Editing a nanobody against a PadR family regulator

The target is a DNA-binding transcriptional regulator of the PadR family, from Acidobacteriota. The site considered here is a largely helical surface with adjoining loops.

Target sequence: MSDEVKLSHTAAMILQAVNIGYLYGFSVMELTGLPSGTVYPALRRLERDGLIRSQWEKQSLADEELRPPRKYYKLTRTGERAIVVVLKRYPLLAKLTPASEESLSKELPA

Starting binder, a nanobody of 113 residues: DVQLVESGGGLVQPGGSLRLSCAASESIFRYNLMAWYRQGPGEQRELVAVIGKSGVTVYADSVKGRFTISRDNAKNMVYLLMSNLRPEDTAVYYCNRFGGGPWGQGTQVTVSS

Modelled complex:
């Protein structure tokens, strides 16, 4: 049985962004340099295909930080397997790195 | 900055076992996929095993059934349990995010009678 994942380079970049800890759409845009009209449809397709899933932050967490709740993304088990294939196919994507550790730390759900 | 500390290597007879440990900084451990690699004498570094946050594992064919990768997300630790070791497993073993570098010093494993 083949479990080969067929992703466009753009979808692969976005999946890699989630893999390295960029869990919000705006953070994925910042890392990849891609516009919202590209990023959000790709996130929707990745979720439809079972590679990521979305979740809203708890209201209590958002209230503590004085902001609206944000939608964040996580890799599924299928998504984790897909990243292995993606990085073999596109090895330069492994060179994507966070802009700063502090910025990335504040993006992770508590 | 980024810090990776591999440990647990040593000299062992064929058929023996070792457990390698990897302490990684939080910035490295945030990567969903962590991996062990090895580099034997005169060889290129090769992938040994991968583990995701959900527990997905992938193994190189040469170690499948003998090695077990695990992780402790609370402690930012990755482990490699190596069983039934063979002389061809002799290498420096490195831990990192899947996809590579920068690299730590690694830990030497030598399997020799």
């Amino acid at each position: 049985m083949s479990d080969e994942v067929k992703l466009s380079h753009t979808a692969a970049m976005i999946l890699q962004a989630v893999n390295i800890g960029y869990l919000y759409g705006f953070s994925v845009m910042e890392l990849t340099g891609l516009p919202s009209g590209t990023v959000y449809p790709a996130l929707r397709r990745l979720e439809r295909d079972g590679l990521i899933r979305s979740q809203w932050e708890k209201q209590s967490l958002a209230d503590e930080e004085l902001r609206p709740p944000r939608k964040y993304y996580k890799l599924t088990r299928t998504g984790e397997r897909a990243i292995v294939v993606v990085l073999k196919r596109y090895p330069l994507l492994a060179k994507l790195t966070p802009a700063s550790e502090e910025s990335l730390s504040k993006e992770l759900p508590a | 900055d980024v810090q990776l500390v591999e440990s647990g290597g040593g000299l062992v007879q064929p058929g023996g076992s070792l457990r390698l440990s990897c302490a990684a900084s939080e910035s490295i451990f945030r990567y969903n996929l962590m991996a062990w690699y090895r580099q034997g004498p005169g060889e290129q570094r090769e992938l040994v095993a991968v583990i995701g946050k959900s527990g997905v594992t992938v193994y190189a064919d040469s170690v499948k059934g003998r090695f077990t990768i695990s992780r402790d997300n609370a402690k930012n630790m990755v482990y490699l349990l190596m069983s039934n070791l063979r002389p061809e497993d002799t290498a420096v073993y490195y831990c990192n995010r899947f996809g590579g570098g920068p690299w730590g010093q690694g830990t030497q494993v030598t399997v020799s009678s």

Residues are numbered sequentially along each chain, not by an antibody scheme. CDR1, CDR2 and CDR3 are the nanobody's binding loops. All structures and binding effects here are computed, and none is measured.

Does F98→W's smaller cousin, F98→Y in CDR3, damage the starting design's binding to the target?

Result: It doesn't; predicted binding improves. Phenylalanine rests against target V84 and L87. Tyrosine keeps both contacts, adds target I83 and hydrogen bonds to the V84 backbone. Its hydroxyl probably supplies a polar anchor while the ring still covers the nonpolar patch. This design becomes the current lead.

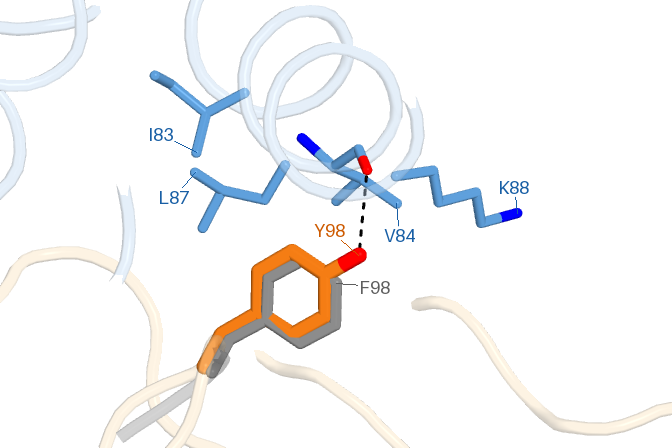
F98→Y, with the old side chain gray, the new one orange, and target I83, V84, L87 and K88 blue. Each close-up shows one of several predicted models, with close polar atoms joined by dashes; the text goes by what most predictions agree on, which may be fewer bonds.

Would V50→T, in CDR2, make the current lead worse or better at binding?

Result: Far worse, by prediction. Valine only grazes target V84, yet with threonine the binder has no reliable placement. So slight a contact does not explain the loss, and V50 may instead support the binder's own structure. Valine stays.

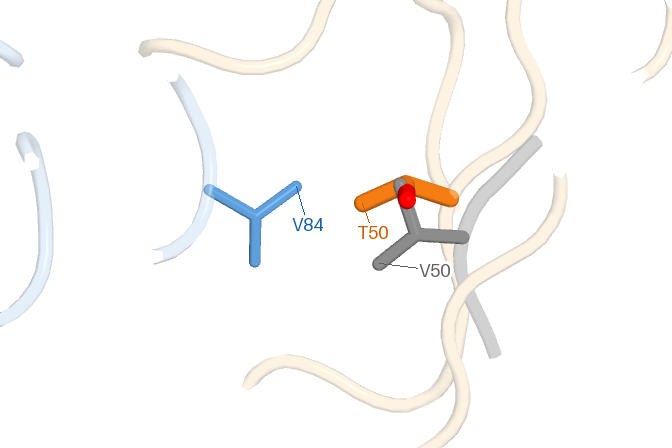
V50→T beside target V84.

Does S54→A, in CDR2, render the binder less effective?

Result: No, it is predicted to be more effective. Serine's side-chain hydrogen bond to target E80 disappears, but alanine keeps the backbone bonds to target R77 and E80 and now lies against both. Binder V56 gains a backbone bond to E80, while binder S27 loses its bond to target E101. The methyl group may let the loop settle better on the helix. This design becomes the current lead.

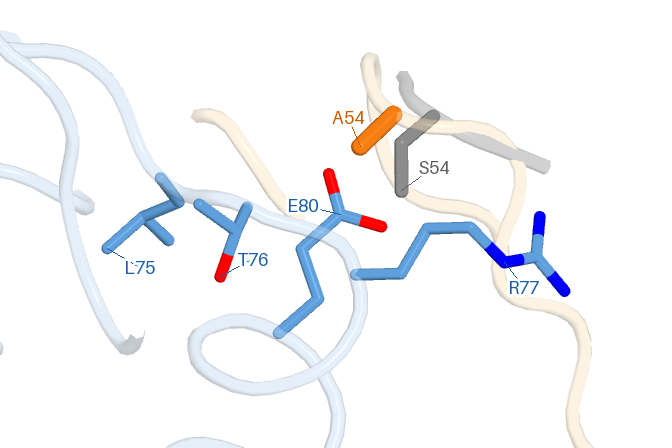
S54→A with target L75, T76, R77 and E80.

Which binds more tightly, the current lead or a design with Y31→R in CDR1 and Y98→F in CDR3?

Result: The current lead, by a wide predicted margin. Its Y31 touches target I20, and its Y98 bonds to the target V84 backbone. The variant finds no convincing position. Phenylalanine cannot make that bond, and arginine may suit nonpolar I20 poorly, but their shares of this loss are unknown.

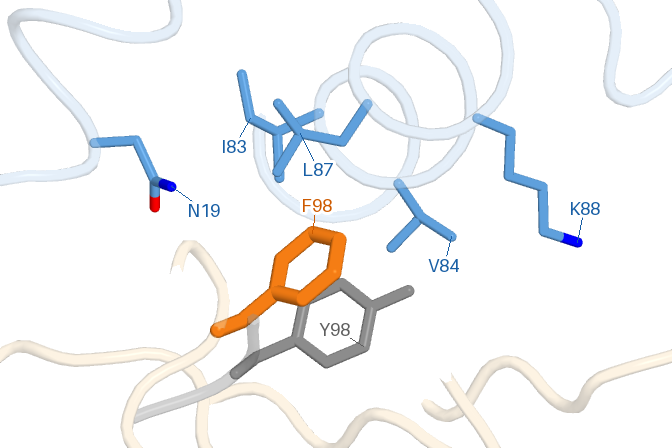
Y98→F with target N19, I83, V84, L87 and K88.

What is the likely effect of G52→V, in CDR2?

Result: A large predicted loss in binding. Glycine just brushes target E80, and valine leaves the binder without a dependable fit. There may be no room for a side chain, or the loop may need glycine's flexibility.

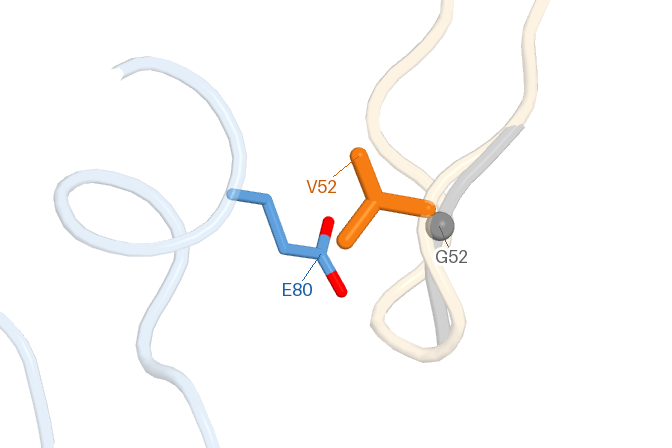
G52→V laid onto the earlier design's pose, near target E80.

Are R30→E in CDR1 and G52→K in CDR2 bad news for binding?

Result: Yes, the prediction is very bad news. Binder R30 lightly touches target N19, I20 and G21, and G52 skims target E80. After the edits, no clear bound arrangement emerges. Losing the glycine again could be enough, though the charge reversal may contribute.

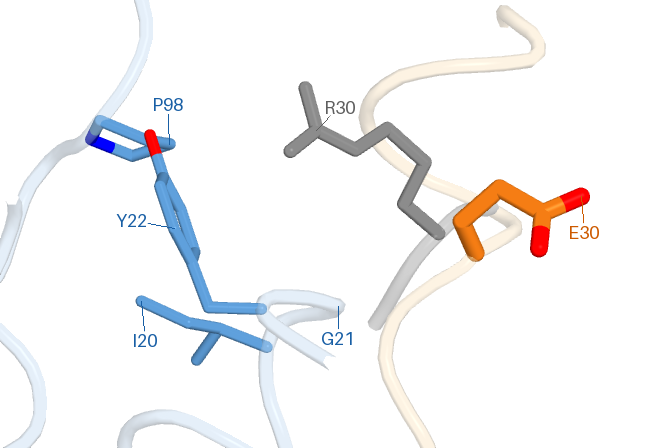
R30→E laid onto the earlier design's pose, with target I20, G21, Y22 and P98.

Does A54→H, in CDR2, damage binding?

Result: It does; modelled binding suffers greatly. Histidine retains alanine's backbone bonds and packing with target R77 and E80, so the local contacts do not explain it. Elsewhere, binder Y98 gains contact with target I83, but binder N32 loses its backbone bond to target N19 and its packing against N19 and E80. The bulkier ring may shift CDR1. Alanine stays.

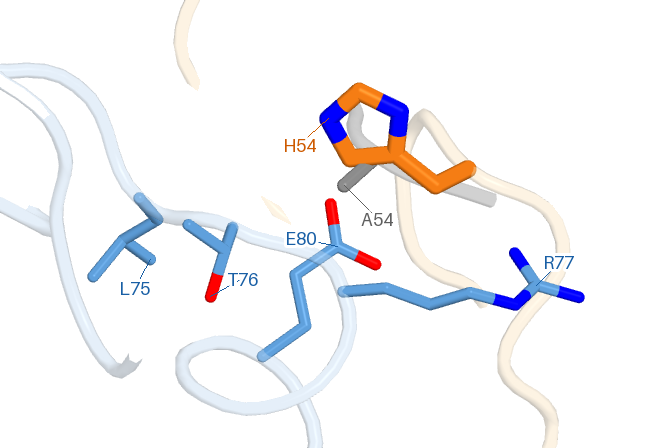
A54→H with target L75, T76, R77 and E80.

Would Y98→G, in CDR3, make binding worse or better?

Result: Much worse, as computed. Glycine removes both the ring that covers target V84 and L87 and the hydroxyl, and the binder cannot be placed with confidence. This suggests that Y98 is a main anchor.

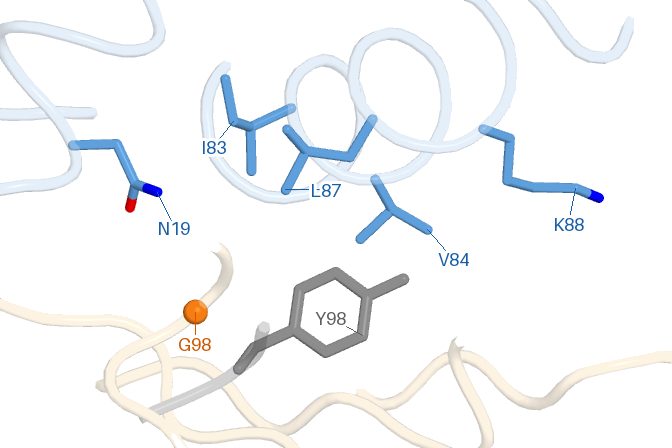
Y98→G with target N19, I83, V84, L87 and K88.

Do V56→S in CDR2 and Y98→W in CDR3 render the binder less effective?

Result: Yes, it is predicted to be far less effective, with no settled position on the target. Binder V56 lies against target R77, E80 and R81, and serine offers less nonpolar surface for that role. Tryptophan is larger than tyrosine and lacks its hydroxyl for bonding to target V84. Either edit could be responsible.

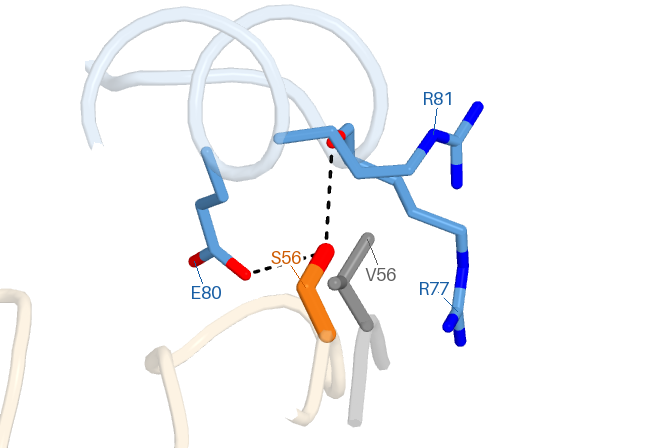
V56→S with target R77, E80 and R81.

Which binds more tightly, a design with G55→N in CDR2 and Y98→W in CDR3, or the current lead?

Result: The current lead is expected to, by far. Its G55 makes a backbone bond to target R77, whereas the variant has no trustworthy placement. Tryptophan is shared with the previous design and may crowd target V84 and L87, but neither design isolates it.

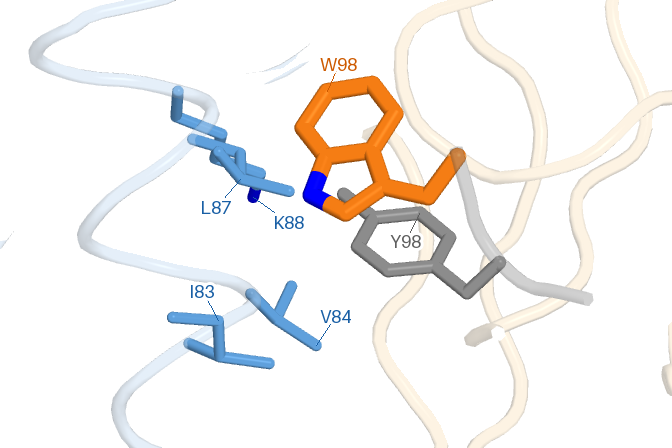
Y98→W with target I83, V84, L87 and K88.

What is the likely effect of R30→S, in CDR1?

Result: A predicted loss in binding. Arginine's light touches on target N19, I20 and G21 give way to no lasting contact, and binder N32 stops packing against target E80. The long side chain may help hold CDR1 in place.

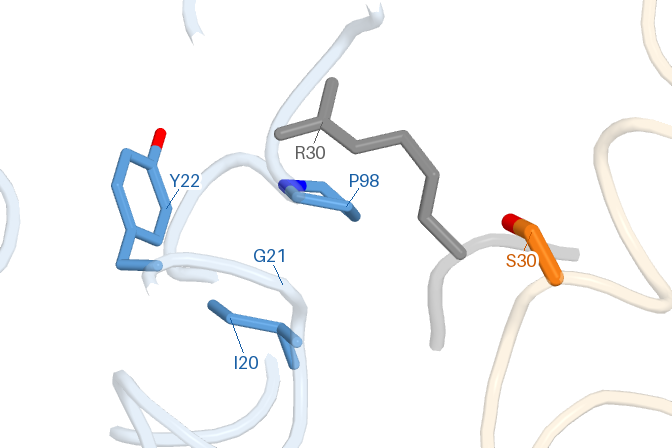
R30→S with target I20, G21, Y22 and P98.

Is G55→D, in CDR2, bad news for binding?

Result: Yes, computed binding weakens. Glycine's backbone bond to target R77 is lost, and aspartate only just reaches target E80. Repulsion between the two acids, or a changed turn in the loop, could account for this.

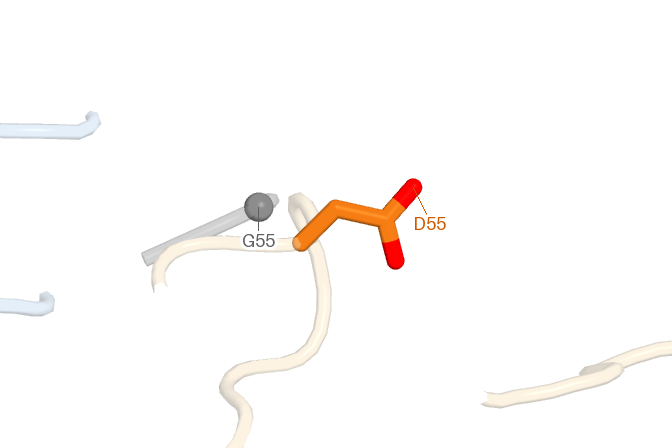
G55→D, with the old binder laid onto the new pose.

Does L33→R, in CDR1, damage binding?

Result: It does; predicted binding suffers badly. Leucine nestles against target E80 and I83, and its backbone bonds to target N19. Arginine yields no credible complex. Although it could in principle pair with E80, this spot seems to favor a shorter, nonpolar side chain.

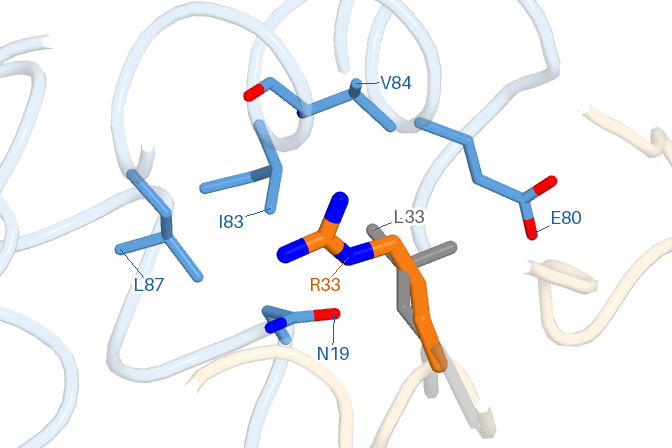
L33→R laid onto the earlier design's pose, with target N19, E80, I83, V84 and L87.

Would Y31→F and N32→S, both in CDR1, make binding worse or better?

Result: Worse, by prediction. Phenylalanine keeps tyrosine's contact with target I20. Serine, however, loses asparagine's hydrogen bonds to target N19 and E80 and its contact with target L75. Binder V58 also leaves target V84. The contacts point toward N32→S, although the edits are not separated.

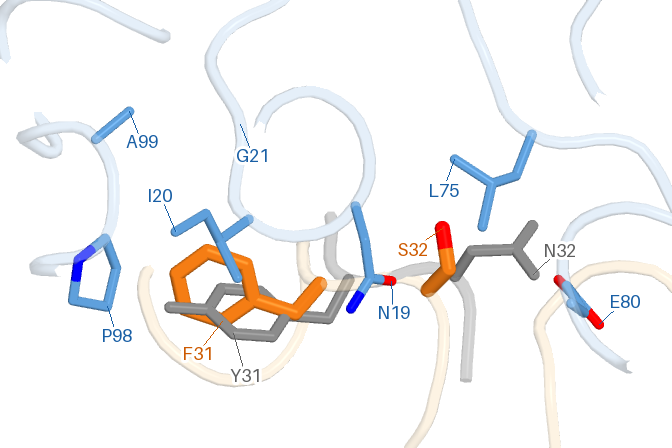
Y31→F and N32→S with target residues including N19, I20, L75 and E80.

Do K53→T in CDR2 and G99→M in CDR3 render the binder less effective?

Result: No, it is modelled as more effective. Threonine keeps the backbone bond to target E80 and adds a side-chain bond to it. Where glycine scarcely reaches target A94, methionine rests on nonpolar target L87 and P91. Either gain could explain the improvement.

The CDR1 contacts also change. Binder R30 now meets target P98 and E101, while binder Y31 leaves target I20 and binder N32 loses its backbone bond and packing with target N19. Binder E26 comes close to the like-charged E101, a possible cost. Both edits pass into the current lead.

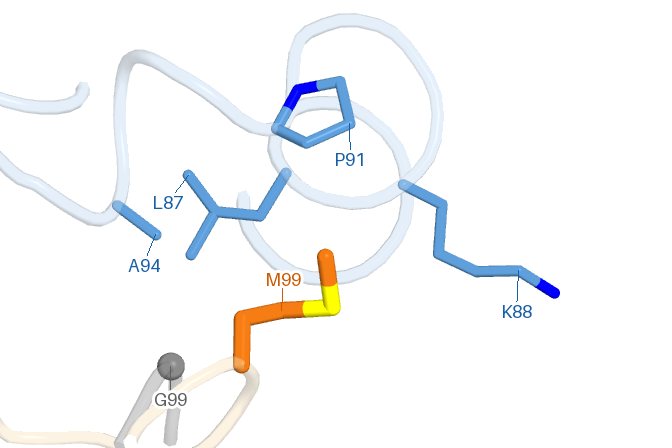
G99→M with target L87, K88, P91 and A94.

Which binds more tightly, the current lead or a design with N32→Y in CDR1 and V56→D in CDR2?

Result: The current lead, by a large computed margin. Its N32 hydrogen bonds to target N19 and E80, and its V56 sits against target E80 and R81. Where the variant would sit is uncertain. Tyrosine may be too bulky, aspartate may repel E80, or both.

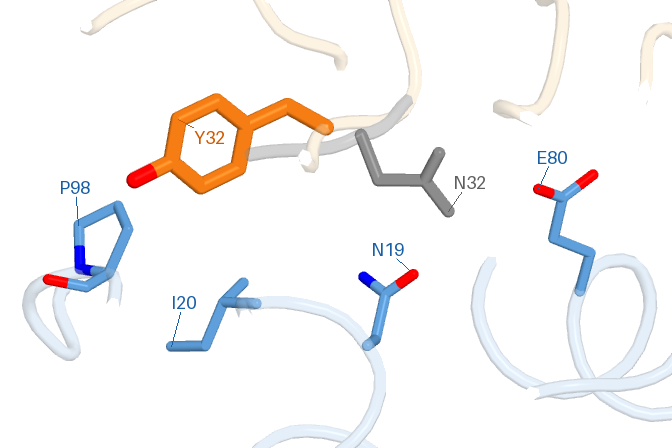
N32→Y laid onto the earlier design's pose, with target N19, I20, E80 and P98.

What is the likely effect of Y31→M in CDR1 together with V50→I in CDR2?

Result: A large loss in predicted binding. Methionine keeps tyrosine's contact with target P98 and adds target I20, and isoleucine meets target V84 more fully than valine does. Binder S27 gains contact with target E101, but binder R30 loses its salt bridge to E101 and its packing against P98 and E101. That loss may outweigh the added contacts, and neither edit can be singled out.

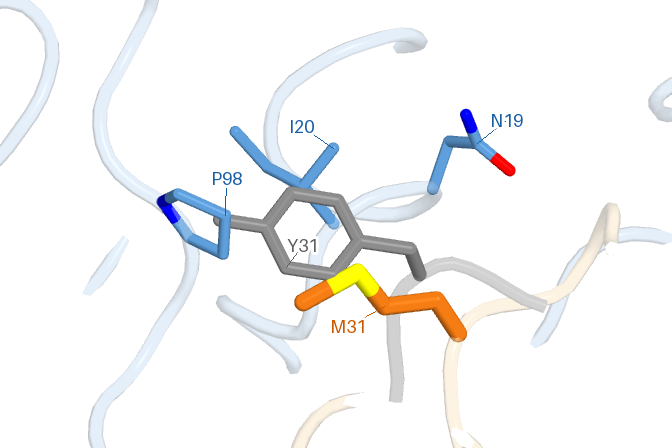
Y31→M, with the old binder laid onto the new pose, near target N19, I20 and P98.

The best design carries F98→Y, S54→A, K53→T and G99→M. It is predicted to bind far better than the start, and its interface is modelled with confidence.

Final sequence: DVQLVESGGGLVQPGGSLRLSCAASESIFRYNLMAWYRQGPGEQRELVAVIGTAGVTVYADSVKGRFTISRDNAKNMVYLLMSNLRPEDTAVYYCNRYMGGPWGQGTQVTVSS

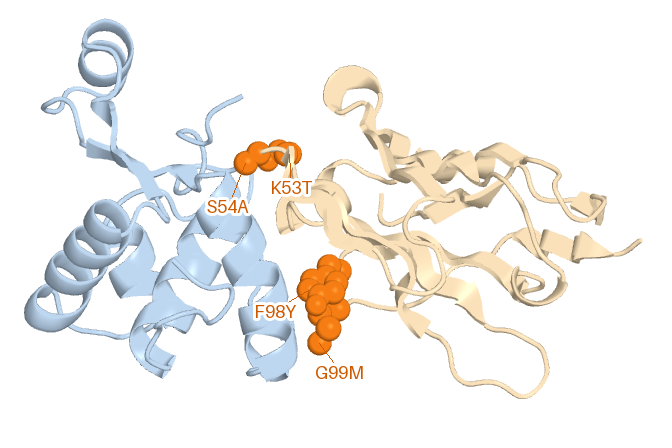
The final complex, with the target pale blue, the binder pale orange and side chains that differ from the start as orange spheres.

The predictions favor a binder that surrounds target E80 with hydrogen bonds and covers the nonpolar surface of target I83, V84, L87 and P91. The backbone of binder residues 53 to 56 bonds to E80, helped by the side chains of T53 and N32. CDR2 does best with glycine at 52 and 55, a small alanine at 54, and valine at 50 and 56. Binder L33, V58, Y98 and M99 cover the nonpolar surface, with tyrosine preferred at 98, apparently because it offers both a ring and a hydrogen bond. A long, positive R30 can pair with target E101, next to an aromatic Y31 on target P98.

The predictions argue against bulk at binder positions 52 and 54, arginine at 33, an acid at 55, threonine at 50, and shortening the side chains at 30 or 98. The preferences at 31, 32, 53, 56 and 99 are less certain because they rest on paired edits.